Engineer: The target is DNA-directed RNA polymerase subunit omega from a Limisphaerales bacterium: MNPELCKKALEKIGDPNLLVNLVSRRARQLRAGVGPLGRPFIPDATNLSLEDIALKEIIEGRITYEYVDEKETEKKGRKRLKF

The starting antibody Fv, with VH and VL each numbered sequentially: VH: QVQLVQSGAEVKKPGSSVKVSCKASGGKFRLGYIGWVRQAPGQGLEWVGSVLANIGTANYARKFQGRVTITADKSSNIAYMELTSLRFEDTAVYYCARRPPGSGEITIVALGYPLGVWGQGTTVTVSS VL: QSALTQPPSASGSPGQSVTISCTGTYNDIGYYDFVSWYQQHAGKVPKLMIFEVSKRPSGVPDRFSGSKSGNTASLTVSGLQAEDEADYYCSSGSDNPDRTVFGGGTKLTVL

A model of the two together, with the target as the first chain:
Amino acid sequence: MNPELCKKALEKIGDPNLLVNLVSRRARQLRAGVGPLGRPFIPDATNLSLEDIALKEIIEGRITYEYVDEKETEKKGRKRLKF
Amino acid sequence: QVQLVQSGAEVKKPGSSVKVSCKASGGKFRLGYIGWVRQAPGQGLEWVGSVLANIGTANYARKFQGRVTITADKSSNIAYMELTSLRFEDTAVYYCARRPPGSGEITIVALGYPLGVWGQGTTVTVSS
Amino acid sequence: QSALTQPPSASGSPGQSVTISCTGTYNDIGYYDFVSWYQQHAGKVPKLMIFEVSKRPSGVPDRFSGSKSGNTASLTVSGLQAEDEADYYCSSGSDNPDRTVFGGGTKLTVL
């Protein structure tokens, strides 16, 4: 992962553990390459690692995270990722 | 379930500005993607802009660039849309909307996000 | 003028099928799979009927279906019922400055 991209993305997300989880999940979606989330949301993704694509998507406001409502998970604010 | 409740109707003069609020209610809610869509009388839906509340990034339709500011206050769960230099053609119902409820605790919010939960709308009338 | 082109009207008799088209650019429709369809009854707020081209939210009957071919998305309403009379709008995501674009809307009349 590019350290400058990590720093900028962390400024947006605010939590390093959450950032790692989001980047990991997004990279898996990009690696699978299927469905509407399987494509990069930035225009110049050529020659970028999947993790750097995810970081740029966060920095440019193309992706973020959102907590589901409390009735679905019983764990408000918990970083349990279920995509 | 989360509801989006908007501020009341406004009557404004040309050249003035309006700030419409959109508050999440009916449960614990953290804003993510909030989109703003307007509808002039007898007309279709028109995207005004959006904000990704968790990271503070806003995007605006080119038509409104320079006249619209969309923000979110995460502590109060309120998003705002401010439109300046109002014209008669800005007369419309202004809606806020967000993605449908997801499954799982954290969901990636992406470009072109569908709008499943809508506020009741705020009528803004621009007249002299 | 809207960025996505829809026919201004469509009609069908009860029990029939009607298809509403939504045409855009490669960047608006062809490349991404972010087409959504909204139903709006007169005086009501819009309701999401289809997202991600063909997925239905919970509570939307399966007689509403979506598809895409090239730069054209389609909403098909089969088994047409009186309550389907409404305005229908497509939307799509874009990576251009207008991140979301709407069609001009189609007034569906049930005869």

Analyst: All structures and binding outcomes here are computed predictions, not measurements.

Engineer: Does VH N54F/I55F/E105D leave the predicted affinity intact?

Analyst: Yes, it stays about level. In CDR-H2, VH F54 gives up asparagine's hydrogen bond to the backbone of target Y65 but packs against Y65 and Y67. VH F55 extends its reach from target K12 to I13, I58, T64 and Y65. In CDR-H3, VH D105 replaces glancing contacts with a salt bridge to target R25. Gains and losses may cancel.

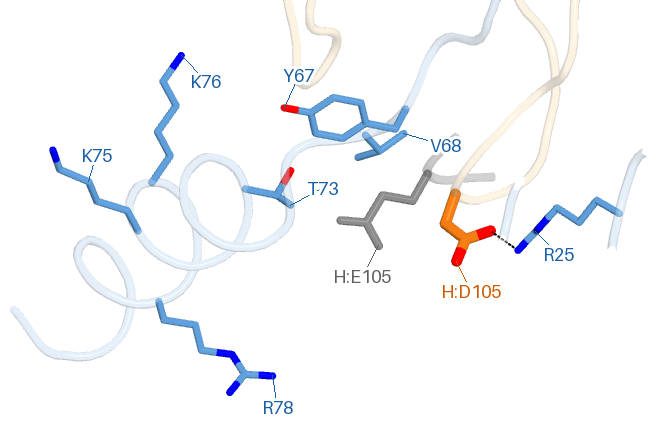
VH E105D near target R25, Y67 and V68, with the old side chain gray, the new one orange and target residues blue. These views use one predicted model apiece and draw its polar contacts as dashes; the discussion ignores those that don't recur across predictions.

Engineer: Does VH F29L/I106L make a better binder?

Analyst: No, it is predicted to be much the same. Position 29 in CDR-H1 goes from grazing target E66 to packing on V68. In CDR-H3, VH L106 keeps target Y65, loses L81, and adds Y67 and the helix at L18, N21, L22 and R25. Touching more residues brings no evident benefit here.

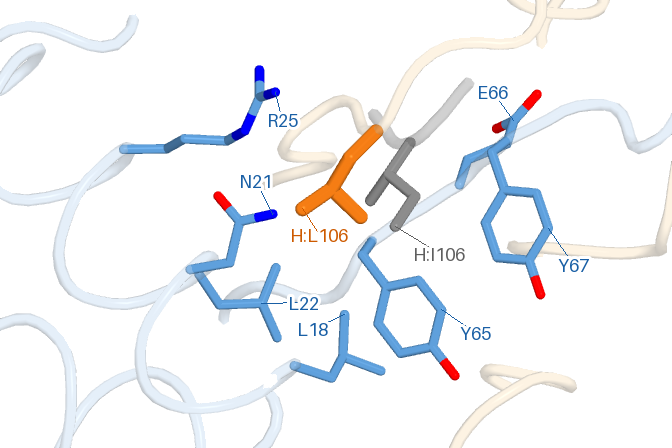
VH I106L among target L18, N21, L22, R25 and Y65.

Engineer: How does VH R98H/V109L fare against the incumbent, still the starting design?

Analyst: About equally, by prediction. VH H98 loses the salt bridge to target E66, while VH L109 retains backbone pairing and packing with T64 on the target's strand. Neighboring VH R99 also pairs with E66, which may make the loss affordable.

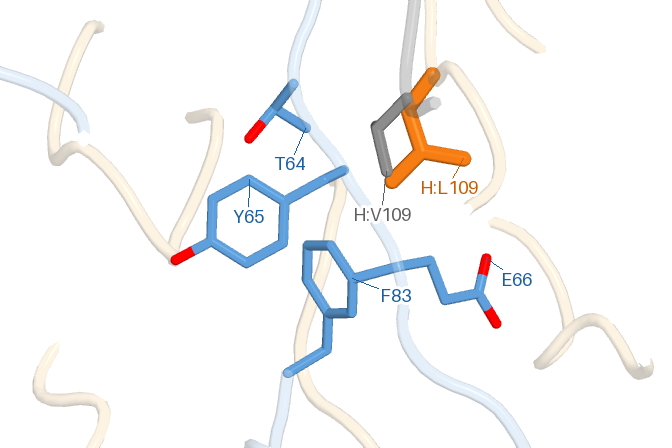
VH V109L beside target T64, Y65 and E66.

Engineer: Which way does affinity move with VH T107Q and VL E52K?

Analyst: It is expected to stay put. VH Q107 keeps the backbone hydrogen bond to target E66, an interaction that involves no side chain. In CDR-L2, VL K52 packs on target P36 as glutamate did, so charge probably matters little against that proline.

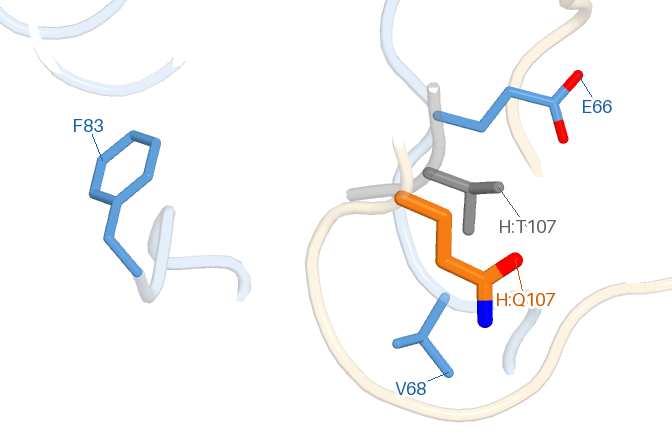
VH T107Q near target E66 and V68.

Engineer: Is binding increased, decreased or unchanged by VH A110P with VL F34D?

Analyst: Decreased in the prediction, with no reliable pose to inspect. VH A110 packs on target F41, and VL F34, in CDR-L1, on P36 and F41. Proline could distort CDR-H3 beside its backbone pairing, and aspartate puts charge against a nonpolar patch. Either could be responsible.

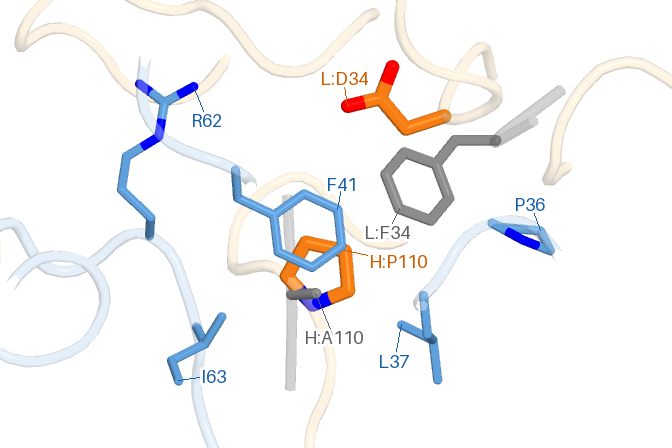
VH A110P and VL F34D with target P36, L37 and F41.

Engineer: Would VH Y33R/S103D/L111F be expected to raise or lower binding?

Analyst: Most likely neither. VH R33 in CDR-H1 and VH D103 in CDR-H3 go from no stable contact to brushing target T64 and E66, and V68, respectively. The pose shifts, and VH F111 loses the backbone bond to target R62, while VL P97 comes to rest on that arginine, perhaps compensating.

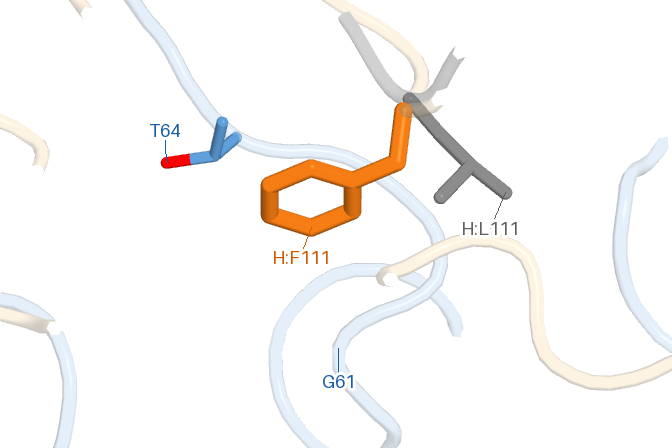
VH L111F near target G61 and T64, with the old binder overlaid on the new pose.

Engineer: Does affinity survive VH V109Y with VL R99E?

Analyst: Yes, it is modelled as roughly unchanged. The binder repositions, losing the backbone bonds from VH 109 to target T64 and VH L111 to R62. However, CDR-L3 sheds a positive charge near target R62, and VL D33 gains a salt bridge to R39. The improved electrostatics may offset the lost pairing.

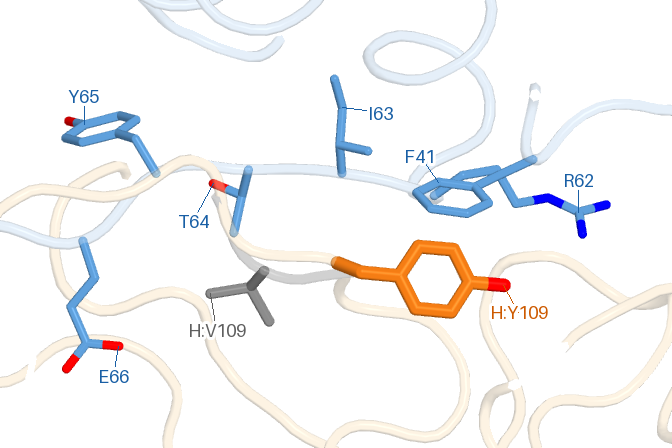
VH V109Y near target R62, I63 and T64.

Engineer: Is VH F29L with VL R99K an improvement?

Analyst: No, the prediction hardly moves. VH L29 again packs on target V68. VL K99 has no lasting contact where arginine sat close to target R62, so easing that apparent repulsion seems to offer little.

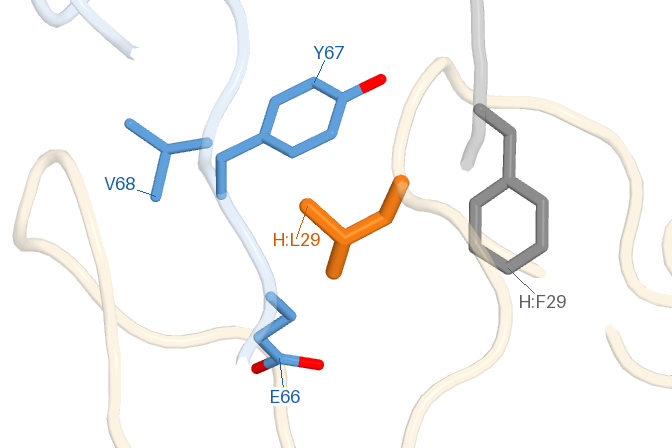
VH F29L beside target E66, Y67 and V68.

Engineer: How does VH K28R/F29V compare with the incumbent?

Analyst: It is predicted to fare better and becomes the incumbent. In CDR-H1, VH K28 has no steady partner, whereas arginine packs on target E70 and forms both a salt bridge and a backbone bond with it. VH V29 packs on target D69, and VL Y32 gains a hydrogen bond to the P40 backbone. Engaging the acidic stretch beyond the strand plausibly helps, though the substitutions share the credit.

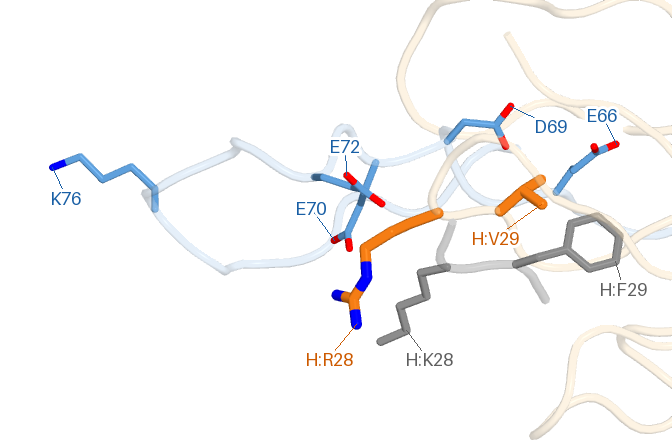
VH K28R/F29V near target D69, E70 and E72.

Engineer: Where does affinity go with VH G102Y/E105Y and VL D95F?

Analyst: Essentially nowhere, as computed. Both CDR-H3 tyrosines only skim the target around V68. In CDR-L3, VL F95 turns slight contacts into packing on target I42 and P43, but VL D33 leaves P36. Aromatic bulk at these margins appears to add little.

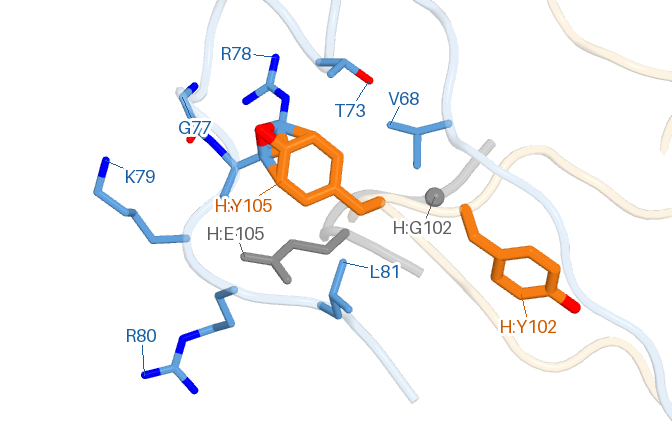
VH G102Y/E105Y near target V68, R80 and L81.

Engineer: How would you classify the effect of VH R99A/V109E with VL Y31E?

Analyst: Predicted binding is sharply decreased, and no dependable pose emerges. Alanine removes the VH R99 salt bridge to target E66, and glutamate replaces VH V109, which packs on T64 and that same E66. Losing a positive partner while adding a negative neighbor is a plausible cause. VL Y31, which lies against target R39, changes too, so the blame cannot be divided.

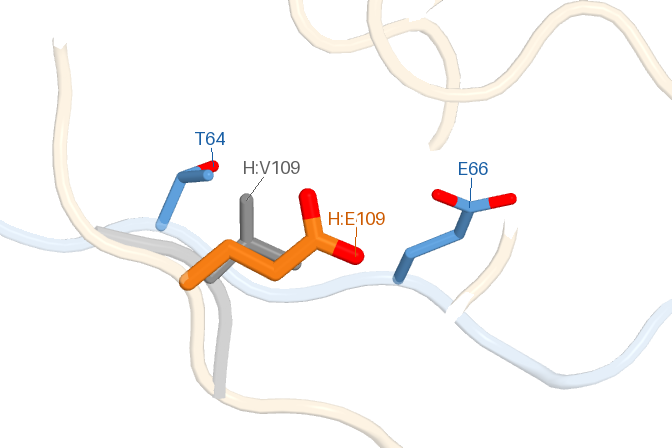
VH V109E with target T64 and E66.

Engineer: Should VH V29F with VL P97L raise or lower binding?

Analyst: Raise it greatly, the prediction says, making this the new incumbent. VH 29 reverts to phenylalanine and now only grazes target D69, while the retained VH R28 bonds to the D69 backbone. In CDR-L3, VL L97 packs on target F41, where proline lay on R62. Leucine suits an aromatic ring and may drive the gain, but it is not tested alone, and VH A110 loses its own packing on F41.

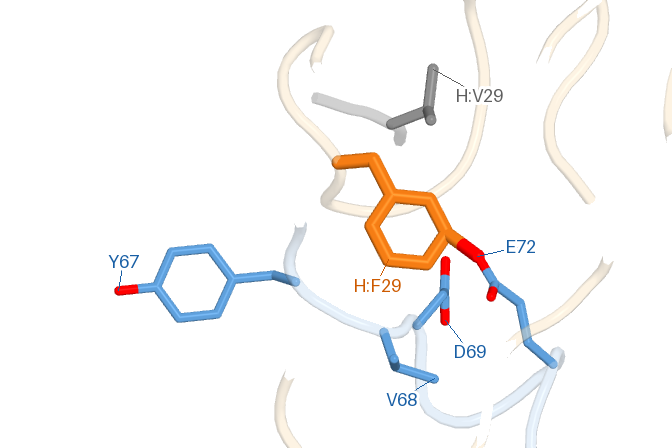
VH V29F near target Y67, V68 and D69.

Engineer: Is affinity preserved with VH I55T/T107N?

Analyst: No, predicted affinity drops steeply. VH I55 packs on target G61 and T64, whereas the smaller, polar threonine scarcely reaches T64. VH N107 keeps the backbone bond to target E66 but loses packing on V68. New salt bridges from VH R98 and R99 to target D69 do not rescue the design, suggesting that the nonpolar contacts matter.

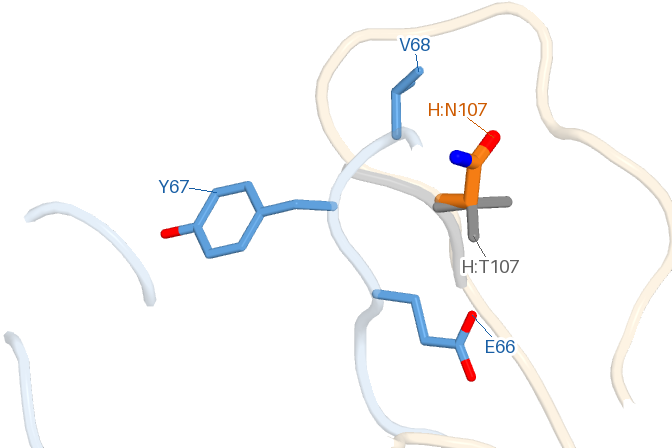
VH T107N beside target E66, Y67 and V68.

Engineer: Does VH T107N with VL D33N/F34L give a better binder?

Analyst: No, one predicted to be far worse. VH N107 again lets go of target V68. In CDR-L1, VL N33 loosens from target P36, and VL L34 keeps P36 but loses L37. VH R98 and R99 also lose their bridges to target E72. Asparagine at VH 107 is common to both setbacks but never isolated, and glutamine is tolerated in the starting background, so threonine is not shown to be essential.

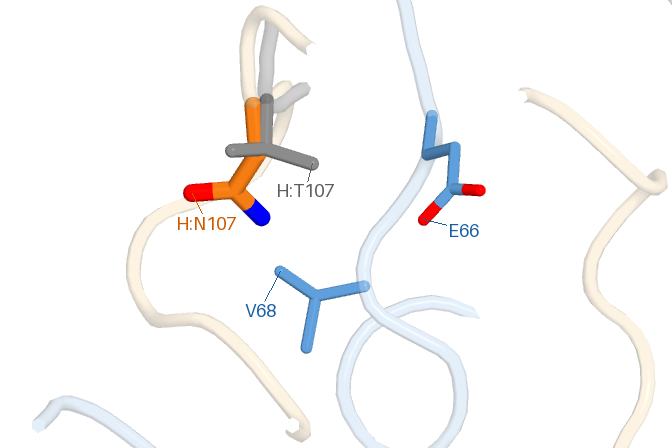
VH T107N with target E66 and V68.

Engineer: How does VH R99E with VL N96D fare?

Analyst: Far worse in the modelling, which yields no trustworthy complex. VH R99 bridges target E66 and E72 and bonds to the Y67 backbone, and a glutamate would probably be repelled there. VL N96, in CDR-L3, packs on target F41, where charge may also be unwelcome. Both designs lacking VH R99 fall heavily, though each carries other substitutions.

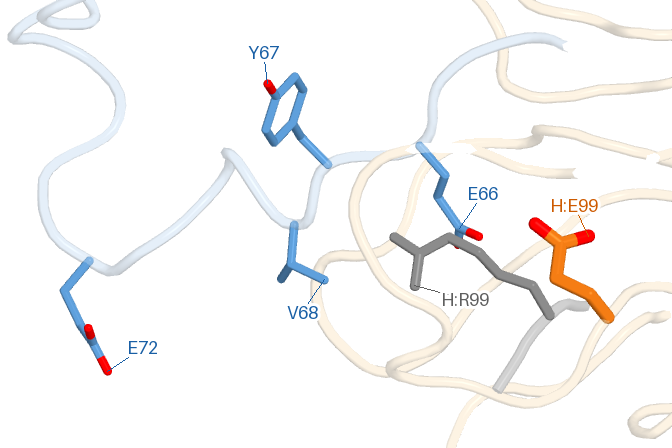
VH R99E with target E66, Y67 and E72.

Engineer: In which direction does affinity move with VH I55V/I106T and VL Y31T?

Analyst: Far downward, by prediction, with an altered pose. VH V55 moves from target G61 and T64 to K12 and I13. VH T106 exchanges packing on target R25 and Y67 for a hydrogen bond to R25, and VL T31 exchanges packing on R39 for a backbone bond. The larger phenylalanine at VH 55 and leucine at VH 106 are tolerated in earlier rounds, so these sites may need hydrophobic bulk.

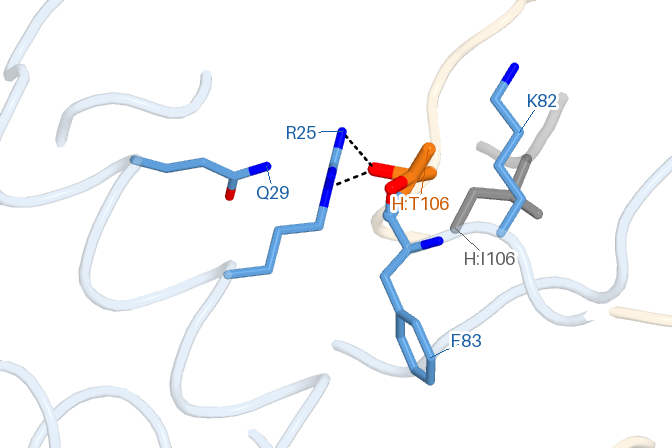
VH I106T near target R25 and Q29, with the old binder superimposed on the new pose.

Engineer: Is binding increased, decreased or unchanged with VH S103D/A110V and VL Y31G?

Analyst: Increased, as predicted, so this becomes the incumbent. VH V110 packs on target F41, which alanine only brushes in the previous incumbent. VL G31 trades packing on target R39 for a backbone hydrogen bond, as threonine does, so that bond alone cannot explain the gain. VH D103 remains peripheral, adding a faint contact with target K76. Better coverage of F41 is a reasonable but unproven explanation.

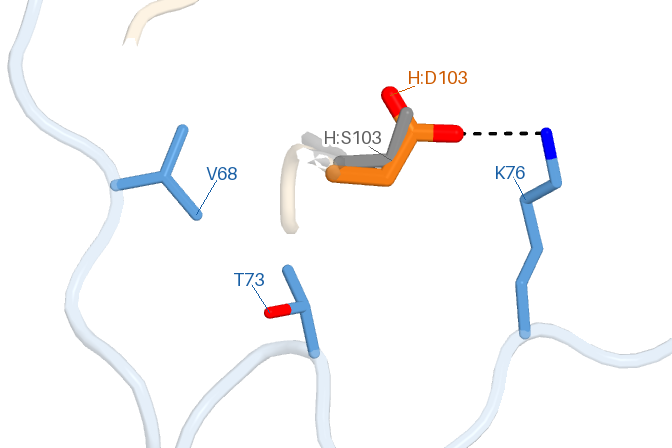
VH S103D near target V68, T73 and K76.

Engineer: Which design is best overall?

Analyst: That one, carrying VH K28R/S103D/A110V and VL Y31G/P97L. It is predicted to bind far better than the start, with a confidently modelled interface: VH: QVQLVQSGAEVKKPGSSVKVSCKASGGRFRLGYIGWVRQAPGQGLEWVGSVLANIGTANYARKFQGRVTITADKSSNIAYMELTSLRFEDTAVYYCARRPPGDGEITIVVLGYPLGVWGQGTTVTVSS VL: QSALTQPPSASGSPGQSVTISCTGTYNDIGGYDFVSWYQQHAGKVPKLMIFEVSKRPSGVPDRFSGSKSGNTASLTVSGLQAEDEADYYCSSGSDNLDRTVFGGGTKLTVL

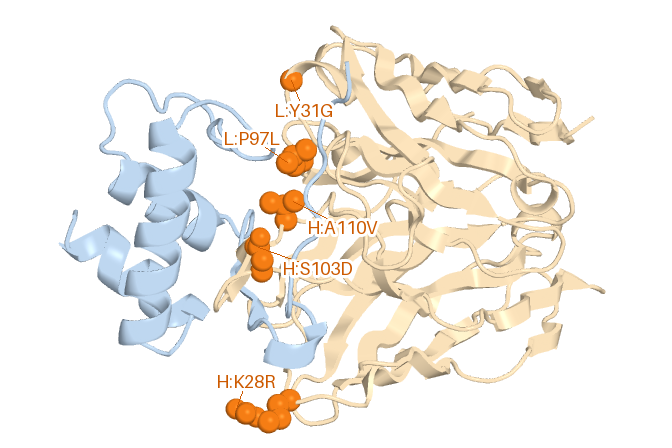
The final complex, target pale blue and binder pale orange, with side chains that differ from the start as orange spheres.

Engineer: What does this target want from a binder?

Analyst: The predictions favor a CDR-H3 that pairs backbone to backbone with target T64, E66 and V68, through VH V109, T107 and E105. They favor positive charge facing target E66 and E72, especially VH R99, supported by VH R98. Sizeable hydrophobic side chains suit VH 55, against target G61 and T64, and VH 106 and 108, against the helix around R25.

On the target's P36 to F41 loop, they favor nonpolar or aromatic cover, with VH V110, VL L97 and VL Y32 on F41 and VL F34 on P36 and L37. The tyrosine at VL 31 is dispensable.

With the caveat that substitutions come in groups, the predictions argue against removing VH R99, placing acids beside target E66 or F41, shrinking VH 55 or 106, and using asparagine at VH 107 or proline at VH 110.